The target is a bacterial RAMA domain-containing protein, or possibly one domain of it.

Target sequence: MISKRQRKKIARQMPPVGTTLTAGHKGQPHTAVIVEAKDRPAGRAVKYGDEVFASLSGAAKAVTGHSTNGWVFWHPAEDSEQ

The binder is an antibody Fv that starts as: VH: QVQLVQSGAEVKKPGSSVKVSCKASGGNFRKFFISWVRQAPGQGLEWMGWIIPGRGLMNYAQKFQGRVIITADESSNTAYMELNSLKSEDTAVYYCAKLGGRDKYKRYVTQALPLGIWGQGTMVTVSS VL: DIVLTQTPLSLPVSLGDQASISCRSSQSLRLSSDNSNLHWYLQKPGQSPKLLIYKASNRFSGVPDRFSGSGSGTDFTLKISRVEAEDLGVYFCSQGLEELKYTFGAGTKLELK

Here is the predicted structure of the unmutated complex.
């Protein structure tokens, strides 16, 4: 039986630096970009407009005006030939 | 390999409209980012807008807001750019371009989405 | 809007020369210490633009090793180590940092002396 002290929380890692995030809200497009932030746990942050946010959800709240799950709200732009 | 093939040249009168098509072959059209860029004779490049076909999400340059309509048809893998109320200043080559592509190691570009694949261009001449 | 200023606007060369083209941005294009949202294109006469370099220094598929890009933030350089006849044309820098609203430099025409 693993003690609670031995369990460590596995956190989701943000998309790589340079990834564009897209979302639609009230019929308008919104984009953000993952930038390097060496003072953060994963070294990454979300740039939306002129501001830099610590999380996808923080950036999503800036768009919607209320608590919003950024992992659902933002869609990473990926190039695919599949 | 992804290719973009555009409709043929058009000659238009002032006040009319033009609709240029851009047919994609290969890849997953729903997930593409398609940008439209124009180039007047002897001039530089001017971005007009983009669309993500599978999401129906688009963004227009302020200069063209209200005159340009960018659409996509997933069943035919074709994007369209319609420019209304044409003026002589709209005489240009109109390009569609797909964001992304592959790096020198044949891996997909996933960051800082460049205009990686271009259509051949469509000349639109606006004259009386 | 982010303005890109290219120098020179015309660059006469002999085949085999090294060529260097500068692009300066009105705002930082930095994504990280090593990456910026700055791309280079070549437009040959009568052709559509073709991507050469993305994220300042990464060669696109099929681009010869003689092309290299460098720079970060606001100052960027494209170099051609040995100019070949197929390299002649107009070079554009471009960025799409904010909302993929692309802007382009005015172009640098690489031409024979």
């Amino acid at each position: 039986m693993i003690s609670k002290r031995q369990r460590k929380k596995i956190a989701r890692q943000m998309p790589p630096v340079g990834t564009t995030l897209t979302a639609g809200h009230k019929g308008q497009p919104h984009t953000a970009v993952i930038v390097e932030a060496k003072d953060r746990p994963a070294g990454r942050a979300v740039k939306y407009g002129d501001e830099v946010f610590a999380s996808l959800s923080g950036a999503a709240k800036a768009v919607t005006g209320h608590s919003t799950n950024g992992w659902v709200f933002w869609h990473p732009a990926e190039d695919s030939e599949q | 390999q992804v290719q973009l093939v555009q409709s043929g040249a058009e000659v238009k009168k002032p006040g009319s409209s033009v609709k240029v098509s851009c047919k994609a072959s290969g890849g997953n059209f729903r997930k593409f980012f398609i940008s439209w860029v124009r180039q007047a004779p002897g001039q530089g490049l001017e971005w007009m807008g983009w669309i993500i076909p599978g999401r129906g999400l688009m963004n227009y340059a302020q200069k063209f807001q209200g005159r340009v309509i960018i659409t996509a048809d997933e069943s035919s893998n074709t994007a369209y750019m319609e420019l209304n109320s044409l003026k002589s200043e709209d005489t240009a080559v109109y390009y569609c371009a797909k964001l992304g592509g592959r790096d020198k190691y044949k891996r997909y570009v996933t960051q800082a989405l460049p205009l990686g694949i271009w259509g051949q261009g469509t000349m639109v001449t606006v004259s009386s | 809007d982010i303005v890109l200023t290219q120098t020179p606007l015309s660059l006469p060369v002999s085949l085999g020369d090294q060529a260097s083209i500068s692009c300066r941005s009105s705002q930082s294009l930095r994504l990280s210490s090593d990456n910026s949202n700055l791309h280079w294109y070549l437009q040959k006469p009568g052709q559509s633009p073709k991507l050469l370099i993305y994220k300042a220094s990464n060669r696109f598929s099929g681009v010869p090793d003689r092309f290299s890009g460098s720079g970060s933030g606001t100052d960027f350089t494209l170099k051609i180590s040995r100019v070949e006849a197929e390299d002649l044309g107009v070079y554009f820098c471009s960025q799409g940092l904010e909302e993929l609203k692309y802007t382009f430099g005015a172009g640098t025409k690489l031409e024979l002396k």

The site combines a strand surface, including G18, T20, T22, P29 and T31, with an acidic C-terminal loop running through E78, D79, S80 and E81. Initially CDR-H2 sits against T22 and P29, CDR-H3 reaches from G18 to the acidic tail, and the light chain pairs charges with E36 and K47.

Binder residues carry H: or L: for the heavy or light chain, and target residues have no prefix. Numbering is sequential along each chain and follows no antibody scheme. All structures and binding effects are model predictions, so experiments might show otherwise. Each step modifies the best design so far, called the parent.

With H:M58T, in CDR-H2, the binder is expected to bind less tightly. Methionine and threonine both only graze P29, so direct contact explains little. Nearby H:R55 loses its hydrogen bond to H75, which may mean that the branched side chain disturbs the loop. The starting design remains the parent.

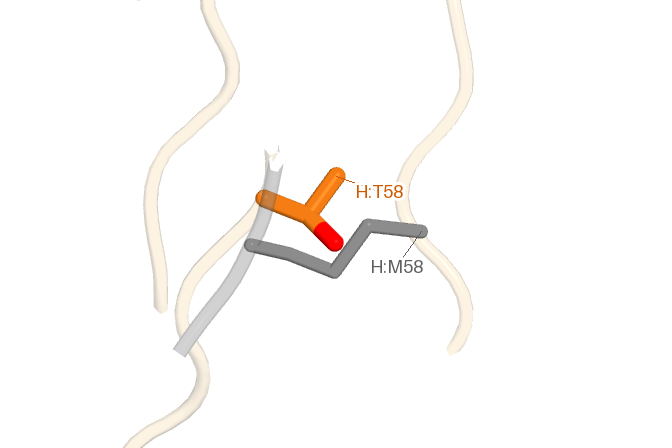
H:M58T is shown with the old side chain gray and the new one orange; target residues, blue in close-ups, are too distant to appear here. Only one of the repeated predictions is pictured each time, with dashes for its possible hydrogen bonds; some don't hold up in repeat predictions, and the text doesn't count them.

Introduce H:F32M and H:F33I in CDR-H1 with H:A112P in CDR-H3, and predicted binding improves. H:M32 skims S80 as the phenylalanine did, H:I33 keeps A77 but gives up T22, and H:P112 packs against G18 in place of a backbone hydrogen bond. H:Q111 gains contact with T19 and a hydrogen bond to the A77 backbone, and H:L113 reaches E78, while the H:R55 bond to H75 and the L:R30 salt bridge to E36 disappear. Proline may hold its neighbors in a useful shape, but no swap can be credited alone. All three carry forward.

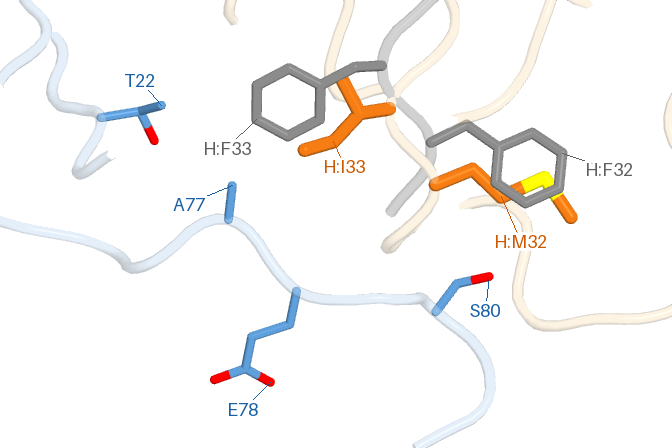
H:F33I and H:F32M are shown with target T22, A77, E78 and S80.

Predicted binding strength for the variant with H:I52V, H:L57F and H:K98S seems far lower than for the parent. In the parent, the two CDR-H2 side chains cover T22, A23 and P29, and H:K98 in CDR-H3 pairs with D79. The variant has no reliable pose. Altered packing and the missing positive charge are both plausible causes, and the set is dropped.

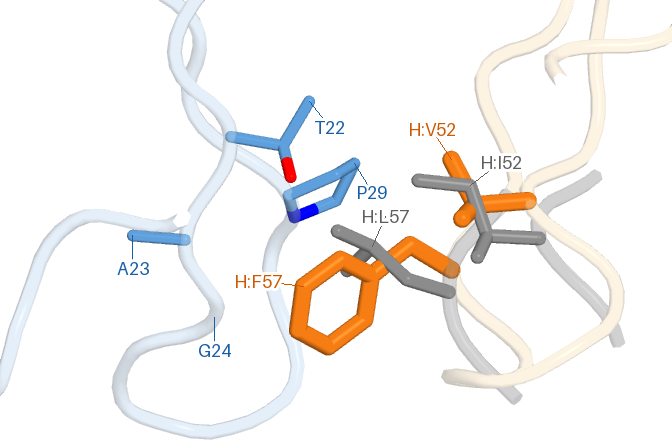
H:L57F and H:I52V appear beside target T22, A23, G24 and P29.

With H:W50Y, H:R102N and L:E98D, the binder is expected to bind much less tightly. H:Y50 remains marginal near T31, H:N102 loses the arginine's light touch on E81, and L:D98 keeps the K47 salt bridge but lies near the like-charged D50. The pose shifts, and heavy-chain packing on A77, S80 and E81 is lost. Charge mismatch may contribute, though the swaps cannot be separated, and none is kept.

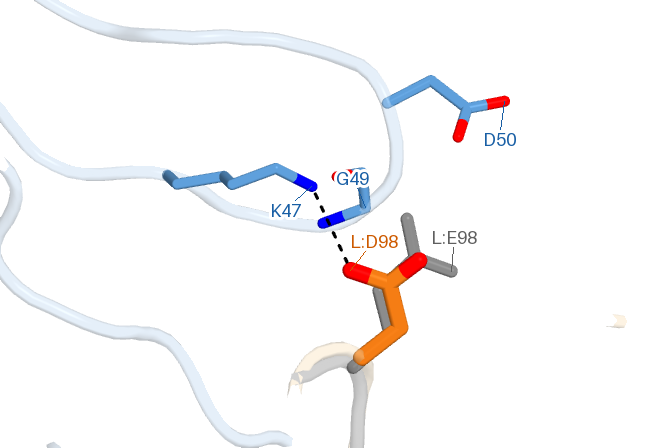
L:E98D is shown with target K47, G49 and D50, the old binder overlaid on the new pose.

Introduce L:L31M, in CDR-L1, and what you get is a decline in computed binding. Methionine rests on G18 as leucine does and makes a backbone hydrogen bond with E36. Elsewhere H:N28 gains a backbone bond to S80, and H:L113 leaves D79. These mixed changes do not clearly explain the decline, and leucine stays.

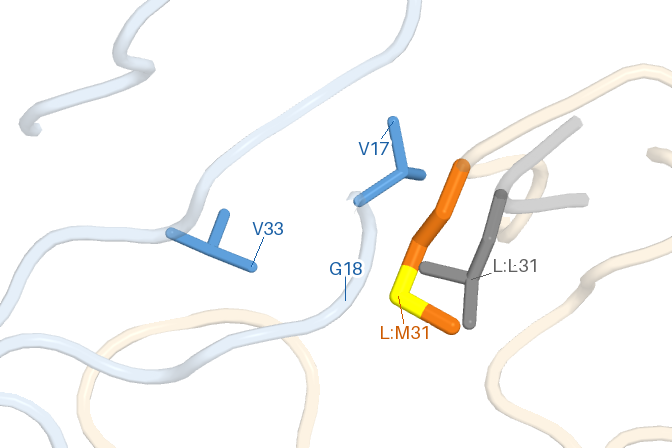
L:L31M is shown among target V17, G18 and V33.

Modelled binding for the H:G101N variant seems weaker than for the parent. This CDR-H3 position keeps its backbone hydrogen bond to D79, but the pose moves. H:K31 trades packing on S80 for a salt bridge with E78, while H:V2 loses E81 and H:I33 loses A77. The loop may need glycine's small size or backbone freedom, and the parent stands.

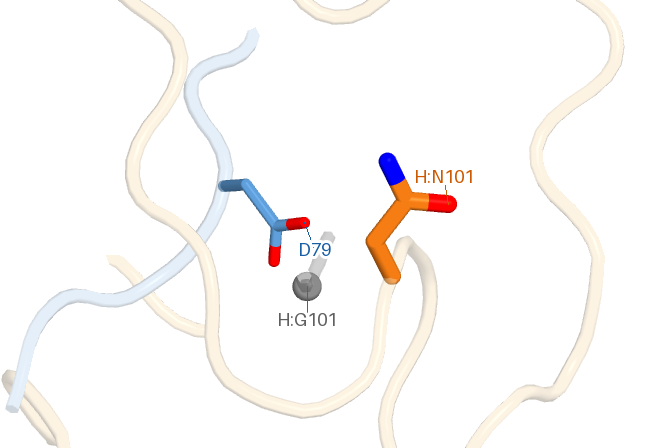
H:G101N is shown next to target D79.

With H:L113R, in CDR-H3, binding is expected to be far weaker. The parent's leucine lies against E78 and D79, so a positive charge looks complementary, yet the variant cannot be placed with confidence. Arginine may simply be too long for this space, and the swap is discarded.

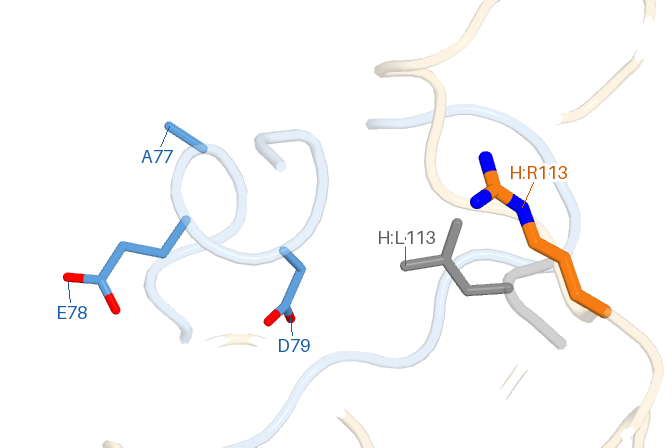
H:L113R appears with target A77, E78 and D79.

Introduce H:I33R and the prediction is a steep decline in binding. Isoleucine gives CDR-H1 a compact nonpolar contact with A77, whereas the arginine variant has no dependable pose. Burying a long, charged side chain against alanine is probably costly, even with acidic residues nearby. Isoleucine is retained.

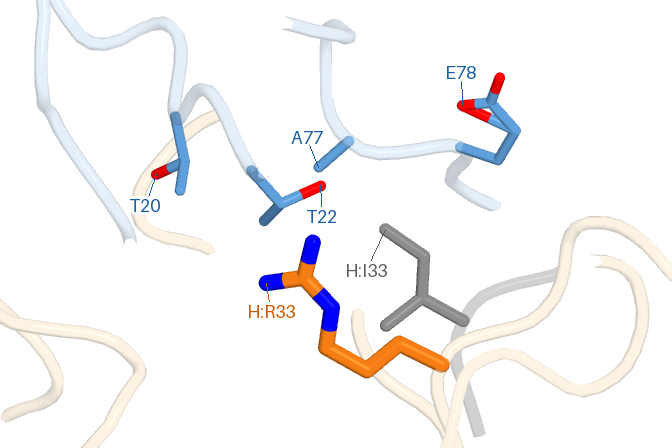
H:I33R is shown with target T20, T22, A77 and E78.

Computed binding strength for the variant with H:M32I, H:N59Y and H:L113V seems far below the parent's. H:Y59 preserves the packing on P29, but H:I32 loses a faint contact with S80, and H:V113 no longer holds E78 or D79. H:V2 and H:K31 also let go of the tail. A looser grip there plausibly outweighs new packing on T22 and G24, though no swap is isolated. All three are dropped.

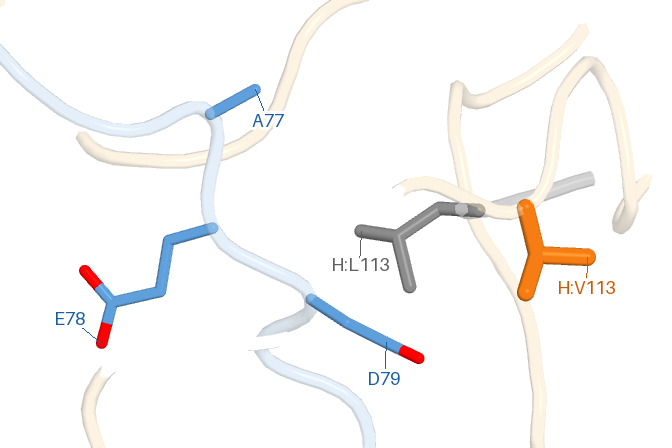
H:L113V is shown near target A77, E78 and D79.

With H:I52V, H:Y108R and L:L97F, the binder is expected to bind less tightly. L:F97 in CDR-L3 packs more fully on V33, but the shorter H:V52 loses T22. In CDR-H3, H:Y108 lies against E81 and Q82 and bonds to the E81 backbone, whereas arginine finds no lasting partner. The heavy-chain losses seem to outweigh the light-chain gain, and the parent is unchanged.

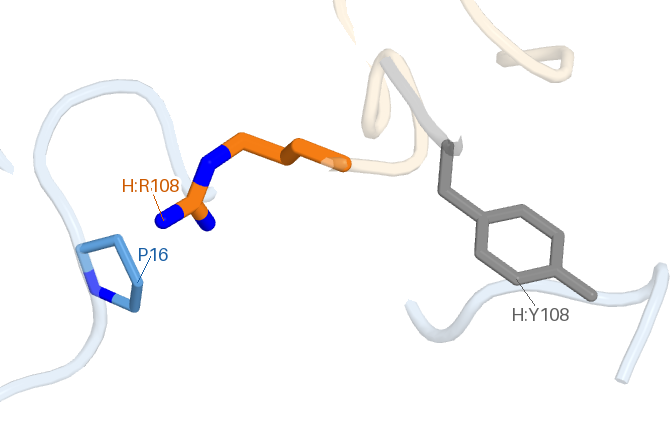
H:Y108R is shown with target P16, the old binder overlaid on the new pose.

Introduce H:R55H, L:S33T and L:L100R, and predicted binding falls sharply. In the parent, H:R55 bonds to T22 and leans on H75, L:S33 brushes E36 and K38, and L:L100 covers T20. Histidine may lack the reach, or arginine may fit poorly over T20, but without a trustworthy pose the cause remains open. The set is discarded.

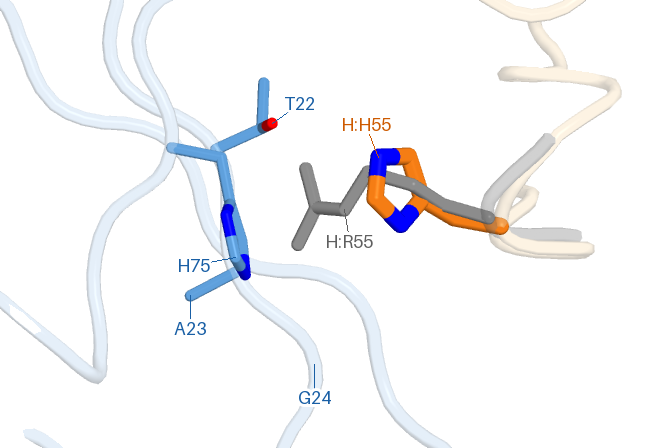
H:R55H appears with target T22, A23, G24 and H75.

Predicted binding strength for the H:L113N variant seems higher than for the parent. Leucine's packing on E78 and D79 gives way to a hydrogen bond with T20. Around it, H:K31 gains a salt bridge with E78 and H:N28 a backbone bond with S80, while H:I33 releases A77, and H:K98 and H:G101 lose their bonds to D79. A short, neutral amide plausibly suits the threonine hydroxyl and polar surroundings, offering a bond that leucine and valine cannot, without arginine's bulk. This design becomes the parent.

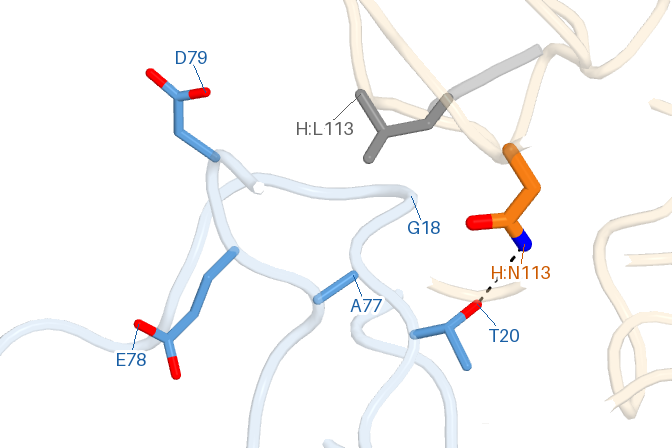
H:L113N is shown with target G18, T20, A77, E78 and D79.

With H:R102Y, the binder is expected to bind less tightly. In the new parent, this CDR-H3 arginine forms salt bridges with D79 and E81. Tyrosine offers only a hydrogen bond to E81, and H:K31 also loses E78 and S80. Positive charge appears valuable here, so arginine stays.

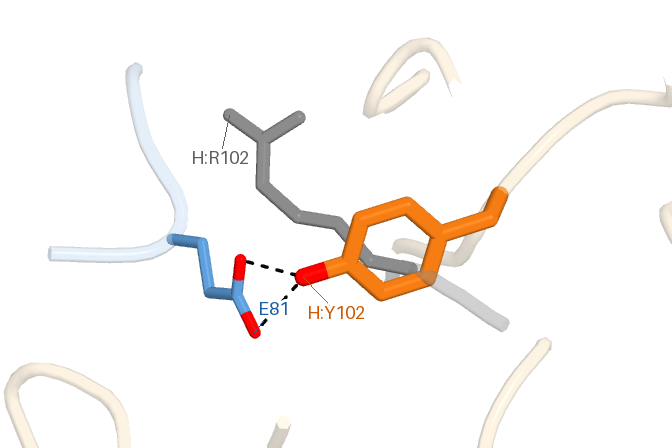
H:R102Y is shown with target E81, the old binder overlaid on the new pose.

Introduce H:G101L and what you get is a large decline in modelled binding. Glycine now just skims E81. Leucine recovers the backbone bond to D79, but the pose shifts, H:N28 and H:K98 lose their bonds to S80, and H:V2 leaves E81. As in the asparagine step, a side chain here seems to displace the tail, and the swap is rejected.

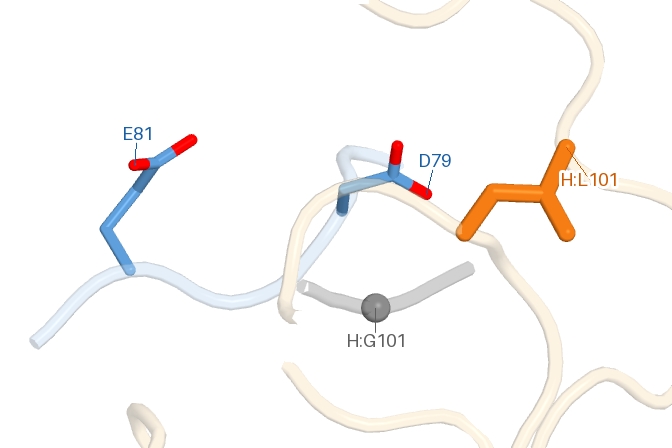
H:G101L appears beside target D79 and E81.

Computed binding for the H:G101H variant seems much weaker than for the parent. Histidine replaces the slight E81 contact with packing on D79, while L:L97 loses V33 and L:E98 comes near the like-charged D50. Making room for the ring may unsettle the light chain's fit. Glycine stays.

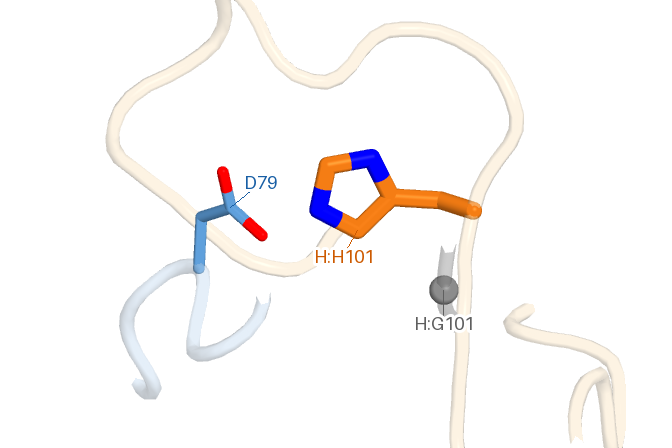
H:G101H is shown with target D79, the old binder overlaid on the new pose.

With H:K98Y, the binder is expected to bind far less tightly. Tyrosine keeps lysine's hydrogen bond to S80 and its packing on E81, but cannot form the salt bridge with E81. H:M32 also loses S80, and L:L97 loses V33. The missing charge is a likely cause, perhaps compounded by the ring's bulk, and lysine is retained.

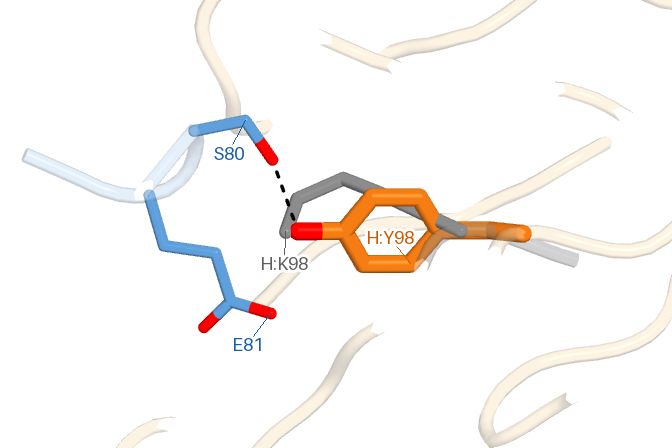
H:K98Y is shown against target S80 and E81.

Introduce H:L57A, H:P112N and L:R30Y, and predicted binding drops steeply. In the parent, H:L57 spans A23, G24 and P29, H:P112 only grazes G18, and L:R30 has no stable contact. No reliable pose emerges for the variant. Lost leucine packing and a more flexible CDR-H3 are possible reasons, but this step cannot distinguish them, and none of its swaps is kept.

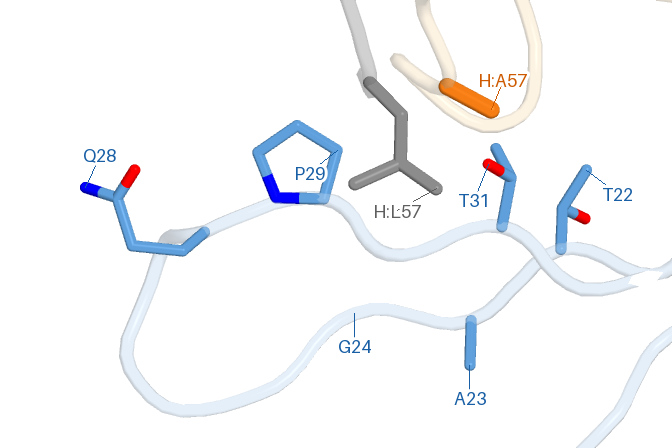
H:L57A appears with target T22, A23, G24, Q28, P29 and T31.

The best design overall carries H:F32M, H:F33I, H:A112P and H:L113N. It is predicted to bind far better than the starting design, with moderate confidence in its modelled interface.

Final sequence: VH: QVQLVQSGAEVKKPGSSVKVSCKASGGNFRKMIISWVRQAPGQGLEWMGWIIPGRGLMNYAQKFQGRVIITADESSNTAYMELNSLKSEDTAVYYCAKLGGRDKYKRYVTQPNPLGIWGQGTMVTVSS VL: DIVLTQTPLSLPVSLGDQASISCRSSQSLRLSSDNSNLHWYLQKPGQSPKLLIYKASNRFSGVPDRFSGSGSGTDFTLKISRVEAEDLGVYFCSQGLEELKYTFGAGTKLELK

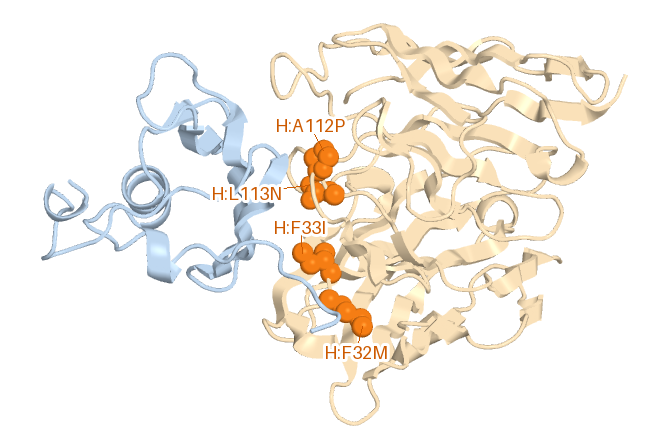
The whole final complex is shown with the target pale blue, the binder pale orange and the side chains that differ from the start as orange spheres.

The predictions favor a binder that holds the acidic tail and the strand surface together. At the tail, they favor positive side chains at H:K98 and H:R102, facing E81 and D79, with glycine at H:G101. Toward T20, they favor a short, neutral hydrogen-bonding side chain at H:N113. Single swaps support each of these choices. H:M32, H:I33 and H:P112 are supported as a group, and the pairing of H:K31 with E78 rests on modelled contacts alone.

On the strands, the favored design keeps aliphatic packing from H:I52 on T22, H:L57 on A23, G24 and P29, and L:L100 on T20, flanked by H:R55 at H75 and L:E98 at K47. These positions change only in combinations, so their individual needs are less certain. The predictions argue against adding a side chain at H:G101, replacing the tail-facing charges with tyrosine, or putting arginine at H:33 or H:113 merely because acidic residues are close. Positive charge appears to help only where it has the room and reach to meet a partner.